The site on this Bacillales heme-degrading domain-containing protein poses a problem of mixed chemistry. Its largely helical surface sets leucine, valine and tyrosine side chains among glutamates and other polar groups. A binder must cover the nonpolar parts while leaving the polar ones in contact with water or a suitable partner. Nothing here comes from experiment: all structures and binding effects are computational predictions.

Target sequence: MDLKSLELLEDELEFTSFSHQDALVIGNQIVQYAQENNVAVAVHIERNRVPVFTHLMDGTSEENYVWLFRKKRIVDHYNRSSAYIDQRFIQSGASHAEHSLLSTAEYQAVGGSIPIRVKGVGVVGSVTVGGLTGELDHAYAVEGIRLFLKGE

Starting sequence of the 69-residue minibinder: SKEESKKKLEELKEAAAEYEYELKNGPPGSPEEDAAFKSLRDAMFAIELQKDGKAFKEALRIVTKLLAN

Co-folded model of the target and the binder:
């Protein structure tokens, strides 16, 4: 997996607009996919620092909730997915914690948080999934966004 | 294309089988296990690039079953 391809894919996950109702649709679609695949996830969607969807499926706990914010804060800080930032530091050989000087309790570059990018505006929020591996959390978030954009 | 998506999905299934083999039969954390995991991740990413929602949904099901169990 290379950074250029990740960047291009993220740039394609672009909304024309993003409402609170859009968050409800996306969040429910992610939960539905998790249910269909017999796994439990935690989902948190923010727009402009307003929580617009939060759901923790049976089998998740407050631990999963805290992890959503550790990943979300990566998106808030870098305006890039937490998977992209994870891969950036893997490829450089640097530790994110040591390089960034950000608190590891609050910031974790682990896949599962995707920026909400609006055409002509920039990043306005994030879609964050937790409870699985970083790779799967990322994939579930991507699938929810892509299904929504396909219908748009 | 659907043909390319089918090809990539078959490659994903092969990568999943190899990773499962290394998990069951290899030393934990071996270079072979790590290489197999990277191949699985790259195969998933290749399907994502196809922009075929059905193929990606199926890939997600396969990888979820492997990694979550």
């Amino acid at each position: 997996m290379d950074l250029k391809s990740l960047e291009l894919l993220e740039d394609e996950l672009e909304f024309t607009s993003f409402s609170h109702q859009d968050a409800l649709v996306i969040g429910n679609q992610i939960v539905q996919y998790a249910q269909e695949n017999n796994v439990a996830v935690a989902v948190h969607i923010e727009r402009n620092r307003v929580p617009v969807f939060t759901h923790l499926m049976d089998g998740t706990s407050e631990e999963n909730y805290v992890w959503l914010f550790r990943k979300k804060r990566i998106v808030d800080h870098y305006n890039r997915s937490s998977a992209y930032i994870d891969q950036r530091f893997i490829q450089s050989g640097a530790s994110h914690a040591e390089h960034s000087l950000l608190s590891t309790a609050e910031y974790q570059a682990v896949g599962g948080s995707i920026p909400i990018r609006v055409k002509g505006v920039g990043v306005v929020g994030s879609v964050t999934v937790g409870g699985l591996t970083g790779e799967l959390d990322h994939a579930y978030a991507v699938e929810g966004i892509r299904l929504f954009l396909k219908g748009e | 294309s659907k043909e390319e998506s089918k090809k990539k999905l078959e490659e994903l299934k092969e990568a999943a089988a190899e990773y499962e083999y290394e998990l069951k039969n290899g030393p934990p954390g071996s270079p072979e296990e790590d290489a197999a995991f990277k191949s699985l991740r790259d195969a998933m990413f290749a399907i994502e690039l196809q922009k075929d929602g059905k193929a990606f949904k199926e890939a997600l099901r396969i990888v979820t079953k492997l990694l979550a169990n």

The binder meets the target through its second and third helices and the loop between them. Each mutant carries one substitution and is compared with the parent sequence, meaning the best design up to that point.

## Mutant 1: T64H

T64H, in the binder's third helix, causes a large predicted loss. The threonine rests against target N37 and V39 and forms a hydrogen bond with Y140. With histidine, the complex cannot be modelled reliably, so its contacts are unknown. The ring may be too bulky for a space where threonine supplies both packing and a hydroxyl. T64 stays.

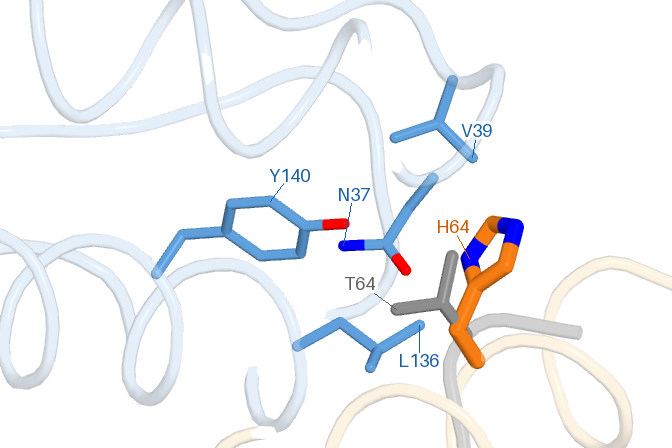
T64H near target N37, V39, L136 and Y140, with the old side chain in gray, the new one in orange and target residues in blue. Dashes in these pictures mark polar contacts in a single prediction; the text counts only contacts that most of the models share.

## Mutant 2: L49I

Predicted affinity rises with L49I, in the binder's connecting loop. Leucine lies against target L9, whereas isoleucine only grazes S5, so local packing does not explain the gain. Elsewhere, binder M44 meets target E135 and binder E48 gains a hydrogen bond to H138. The altered branching may let the neighboring helix settle more favorably. I49 enters the parent sequence.

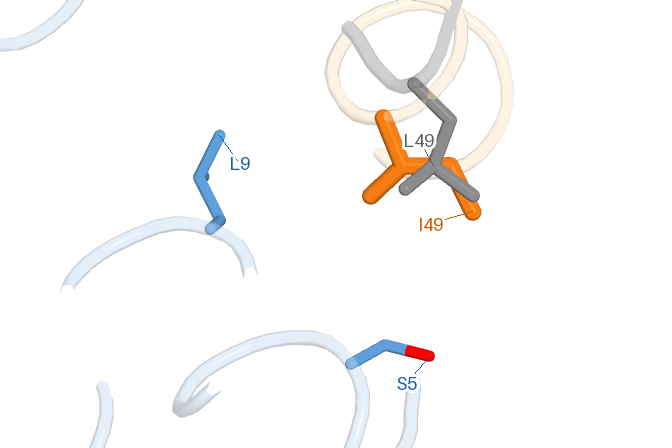
L49I beside target S5 and L9.

## Mutant 3: L60F

L60F, in the third helix, brings a steep fall in predicted affinity. Leucine nestles among target Y33, A139, Y140 and E143, and the mutant yields no dependable binding arrangement. Both side chains are hydrophobic, which suggests that the broad, rigid ring is the wrong shape for this space. Leucine is retained.

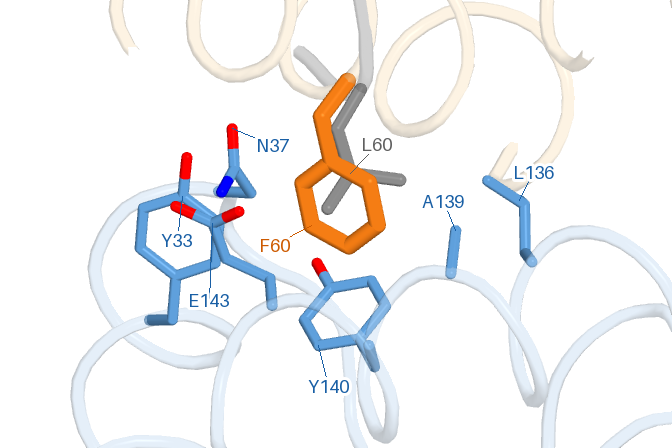
L60F among target Y33, N37, L136, A139, Y140 and E143.

## Mutant 4: R61F

One position along, R61F gives a predicted loss. Arginine lies against target N37, which phenylalanine hardly reaches. A flexible, polar side chain probably suits the neighborhood of this amide better than a nonpolar ring does. The parent sequence keeps R61.

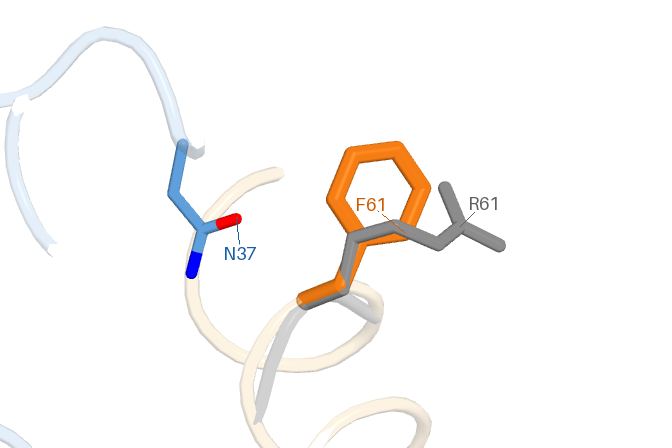
R61F next to target N37.

## Mutant 5: F56V

With F56V, also in the third helix, predicted affinity falls sharply. Phenylalanine touches target A139 and E143, but valine keeps only E143. Binder F45 picks up target L9, while binder M44 loses E135 and E48 loses both H138 and V142. Shortening the side chain thus seems to disturb the fit as far away as the second helix. The substitution is discarded.

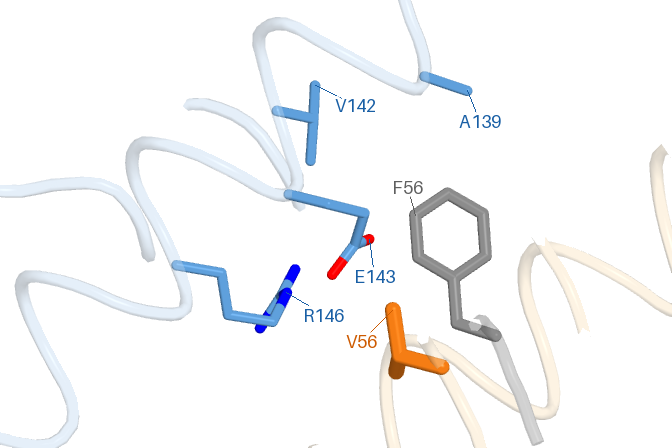
F56V with target A139, V142, E143 and R146.

## Mutant 6: F45L

F45L, in the binder's second helix, lowers predicted affinity. The ring covers target M1, S5 and L6, and leucine retains M1 and L6. The M44 contact with target E135 and the E48 hydrogen bond to target H138 also disappear. An aromatic face may be better at filling this patch and holding the helix in place. F45 remains.

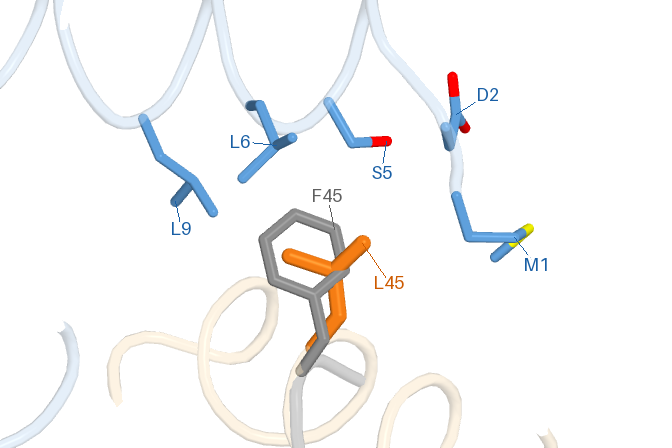
F45L near target M1, D2, S5, L6 and L9.

## Mutant 7: K51Q

The loop substitution K51Q results in a predicted loss. Lysine forms a salt bridge with target E12, and glutamine replaces it with a hydrogen bond. Since the partner is unchanged, the cost probably lies in giving up the attraction between opposite charges. Lysine is kept.

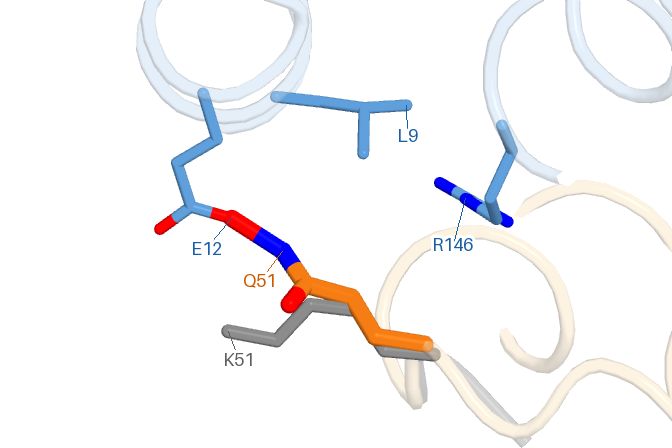
K51Q with target L9, E12 and R146.

## Mutant 8: F56L

Predicted affinity falls with F56L, though less than with valine. Leucine likewise touches target E143 but misses A139, and binder E48 loses its packing against target L9 and V142. Hydrophobic character alone appears insufficient at position 56, where reach may also matter. The parent sequence is unchanged.

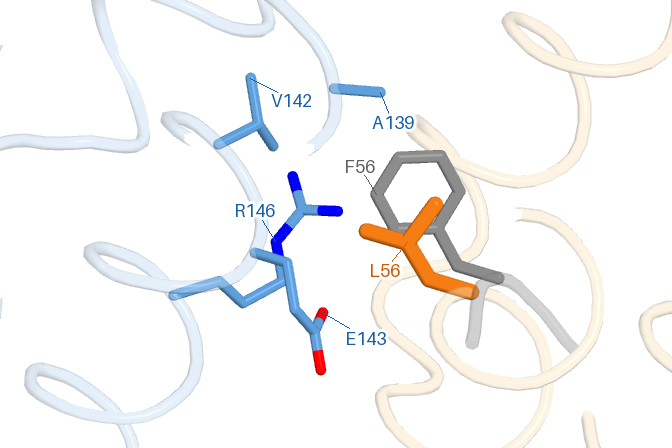
F56L with target A139, V142, E143 and R146.

## Mutant 9: V63H

A large predicted loss follows V63H in the third helix. Both side chains contact target L136, but histidine presents a bigger, more polar group to that leucine. Binder F56 and L67 gain contacts with target V142 and L132, respectively, while the M44–E135 contact and E48–H138 hydrogen bond vanish. The ring plausibly shifts the binder into a poorer fit, and valine stays.

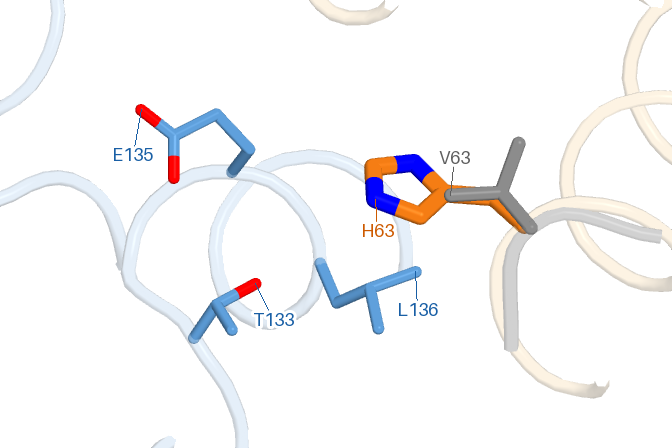
V63H beside target T133, E135 and L136.

## Mutant 10: F56R

F56R produces a predicted gain. Arginine gives up the contact with target A139, lies along E143 and R146, and forms a salt bridge with E143. Binder I49 also reaches target L9. The long side chain can pack while delivering a positive charge to the glutamate, which apparently outweighs any repulsion from nearby R146. R56 joins I49 in the parent sequence.

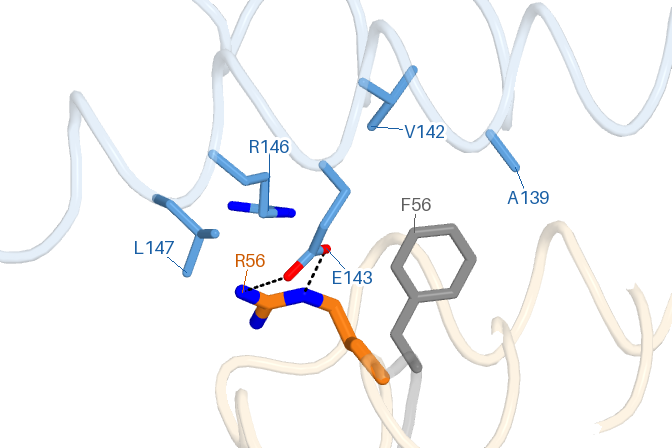
F56R with target A139, V142, E143, R146 and L147.

## Mutant 11: R56Q

Predicted affinity drops steeply with R56Q. Glutamine makes no salt bridge and only brushes target E143 and R146. Binder I49 loses target L9, although K51 recovers its salt bridge with target E12. Removing the like charge beside R146 seems to be poor compensation for the lost reach and ion pair. R56 is retained.

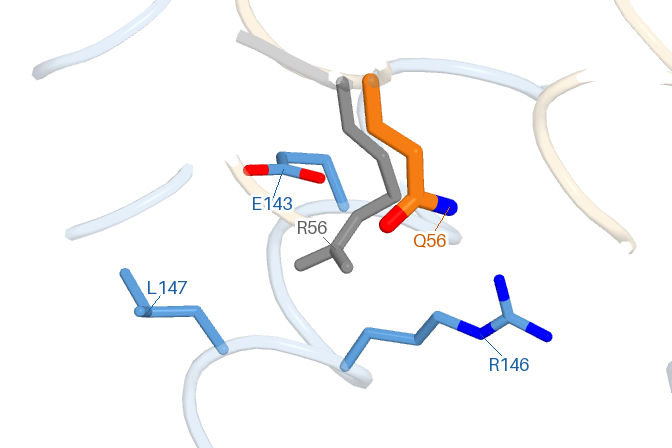
R56Q near target E143, R146 and L147.

## Mutant 12: I49Y

In the loop, I49Y raises predicted affinity. Isoleucine packs against target L9 and has a backbone hydrogen bond to R146. Tyrosine preserves both, extends to E10, L13 and V142, and adds a hydrogen bond to H138. In the second helix, binder R41 gains target Q87 and F45 gains A83 and Q87, while E48 loses its backbone hydrogen bond to R146.

Tyrosine probably suits this position because its ring covers nonpolar surface while its hydroxyl can pair with a polar group. The parent sequence now carries Y49 and R56.

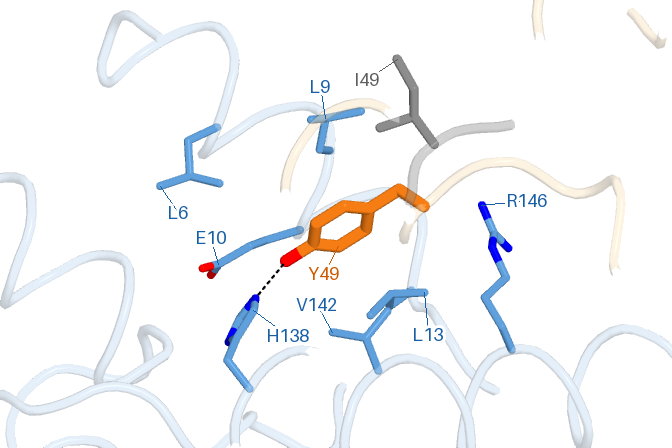
I49Y among target L6, L9, E10, L13, H138, V142 and R146.

## Mutant 13: R56V

R56V gives a predicted loss. Valine touches target R146 but gives up both the packing and the salt bridge with E143, and binder L60 loses target Y33. Together with the earlier substitutions at 56, this suggests a preference for a side chain with enough reach to pack well, ideally one that also pairs with the glutamate. Arginine stays.

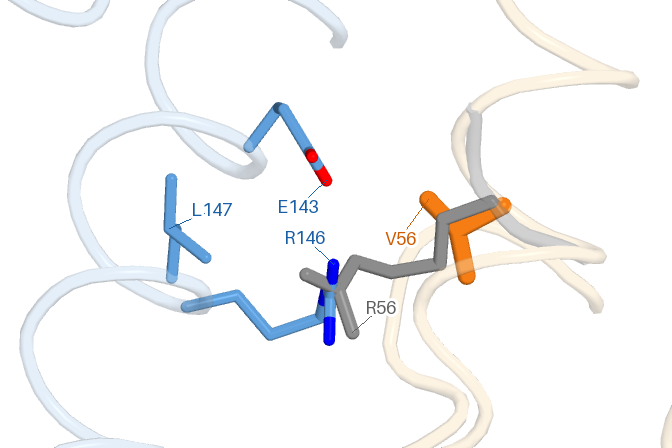
R56V near target E143, R146 and L147.

## Mutant 14: L60A

The predicted loss from L60A is large. No trustworthy model of the bound mutant emerges, so its contacts cannot be described. Alanine would presumably leave unfilled much of the space that leucine occupies among target Y33, A139, Y140 and E143. The substitution is not carried forward.

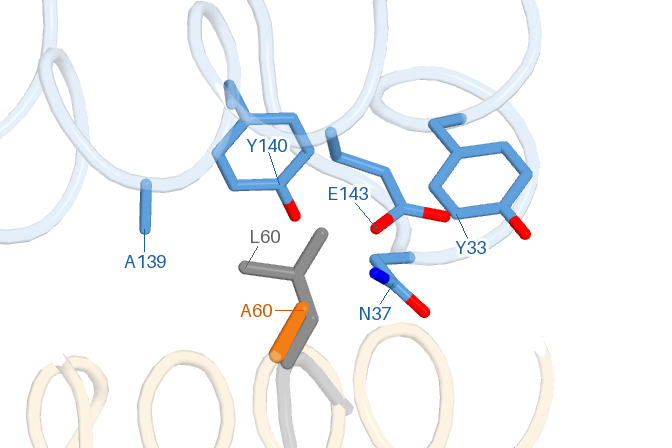
L60A laid onto the pose of the parent sequence, with target Y33, N37, A139, Y140 and E143.

## Mutant 15: L60F

Repeated in the parent sequence containing Y49 and R56, L60F again lowers predicted affinity sharply. This time the ring is modelled against the same target residues as leucine: Y33, A139, Y140 and E143. However, binder R41 loses target Q87, and E48 loses H138 and V142. Accommodating the ring may displace the second helix. With both smaller and larger replacements faring poorly, position 60 appears to need a close match in size and shape, and leucine is kept.

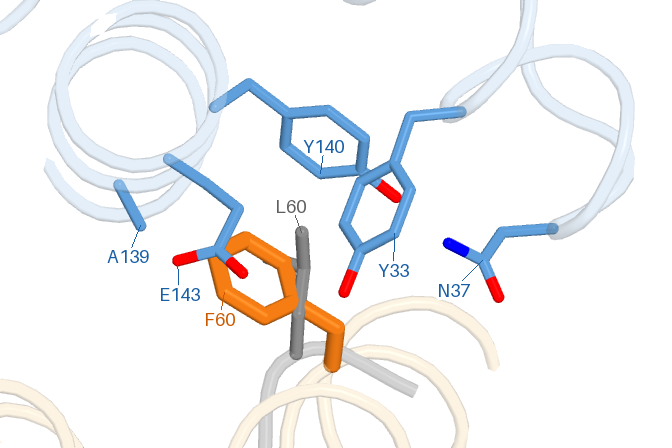
L60F among target Y33, N37, A139, Y140 and E143.

## Mutant 16: A46V

A46V, in the second helix, leaves predicted affinity essentially unchanged. Alanine and valine each make only glancing contact with target M1, so the extra methyl groups seem to find little to cover. The parent sequence keeps alanine.

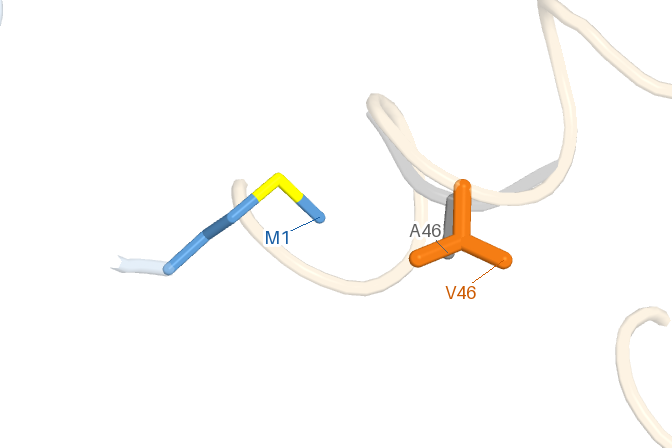
A46V next to target M1.

## Mutant 17: F45Y

With F45Y, predicted affinity holds about level. Tyrosine maintains the contacts with target M1, L6, Q87 and H138 but drops A83, and binder L60 loses target Y33. The added hydroxyl makes no new hydrogen bond to the target, consistent with the ring doing the useful work. F45 is retained.

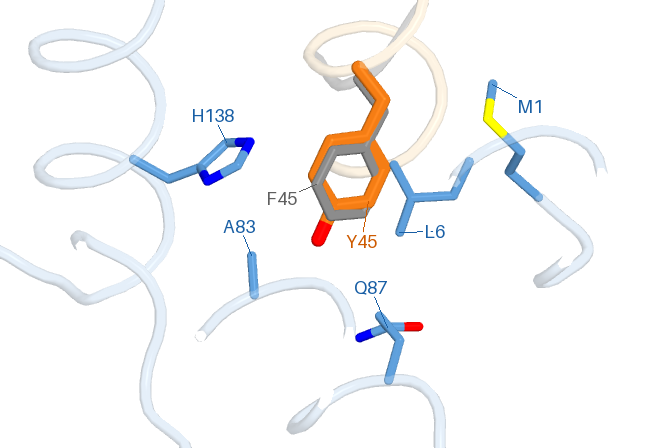
F45Y among target M1, L6, A83, Q87 and H138.

## What the target asks of a binder

The best design overall is mutant 12, which differs from the start by L49Y (reached through isoleucine) and F56R. Its interface is modelled with confidence, and its predicted gain over the starting design is large.

Final sequence: SKEESKKKLEELKEAAAEYEYELKNGPPGSPEEDAAFKSLRDAMFAIEYQKDGKARKEALRIVTKLLAN

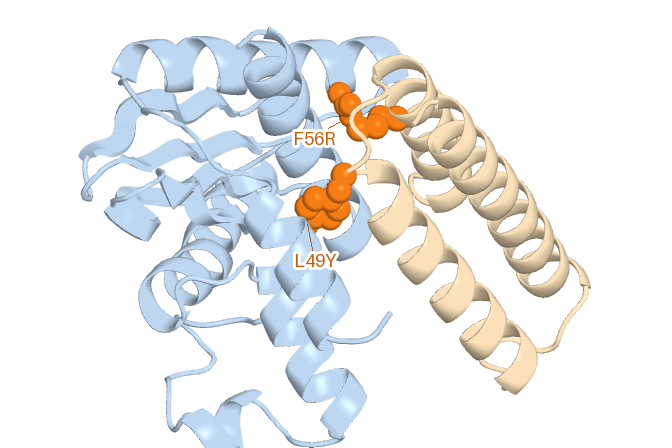
The final complex, with the target in pale blue, the binder in pale orange and the side chains that differ from the start as orange spheres.

Along the binder's third helix, the predictions favor closely fitted side chains: leucine at 60 among target Y33, A139, Y140 and E143, valine at 63 against L136, and threonine at 64 with its hydrogen bond to Y140. At 56 they favor arginine, which packs along target E143 and balances its charge.

In the second helix and loop, they favor aromatic residues. Either phenylalanine or tyrosine serves at 45, over target M1 and L6, while tyrosine at 49 spans L9, L13 and V142 and forms a hydrogen bond with H138. Binder E48 also engages H138, an interaction missing from several mutants with lower predicted affinity. Lysine at 51 and arginine at 61 are preferred to the one alternative tried at each, although neither is a contact in the final model. Position 46 accepts alanine or valine.

The predictions argue against the rings tried at 60, 61, 63 and 64, against truncating L60 or shrinking F45 to leucine, and against shorter, uncharged side chains at 56. Added bulk is favored where it reaches uncovered surface and finds a polar partner, as at 49, and disfavored where the fit already appears snug.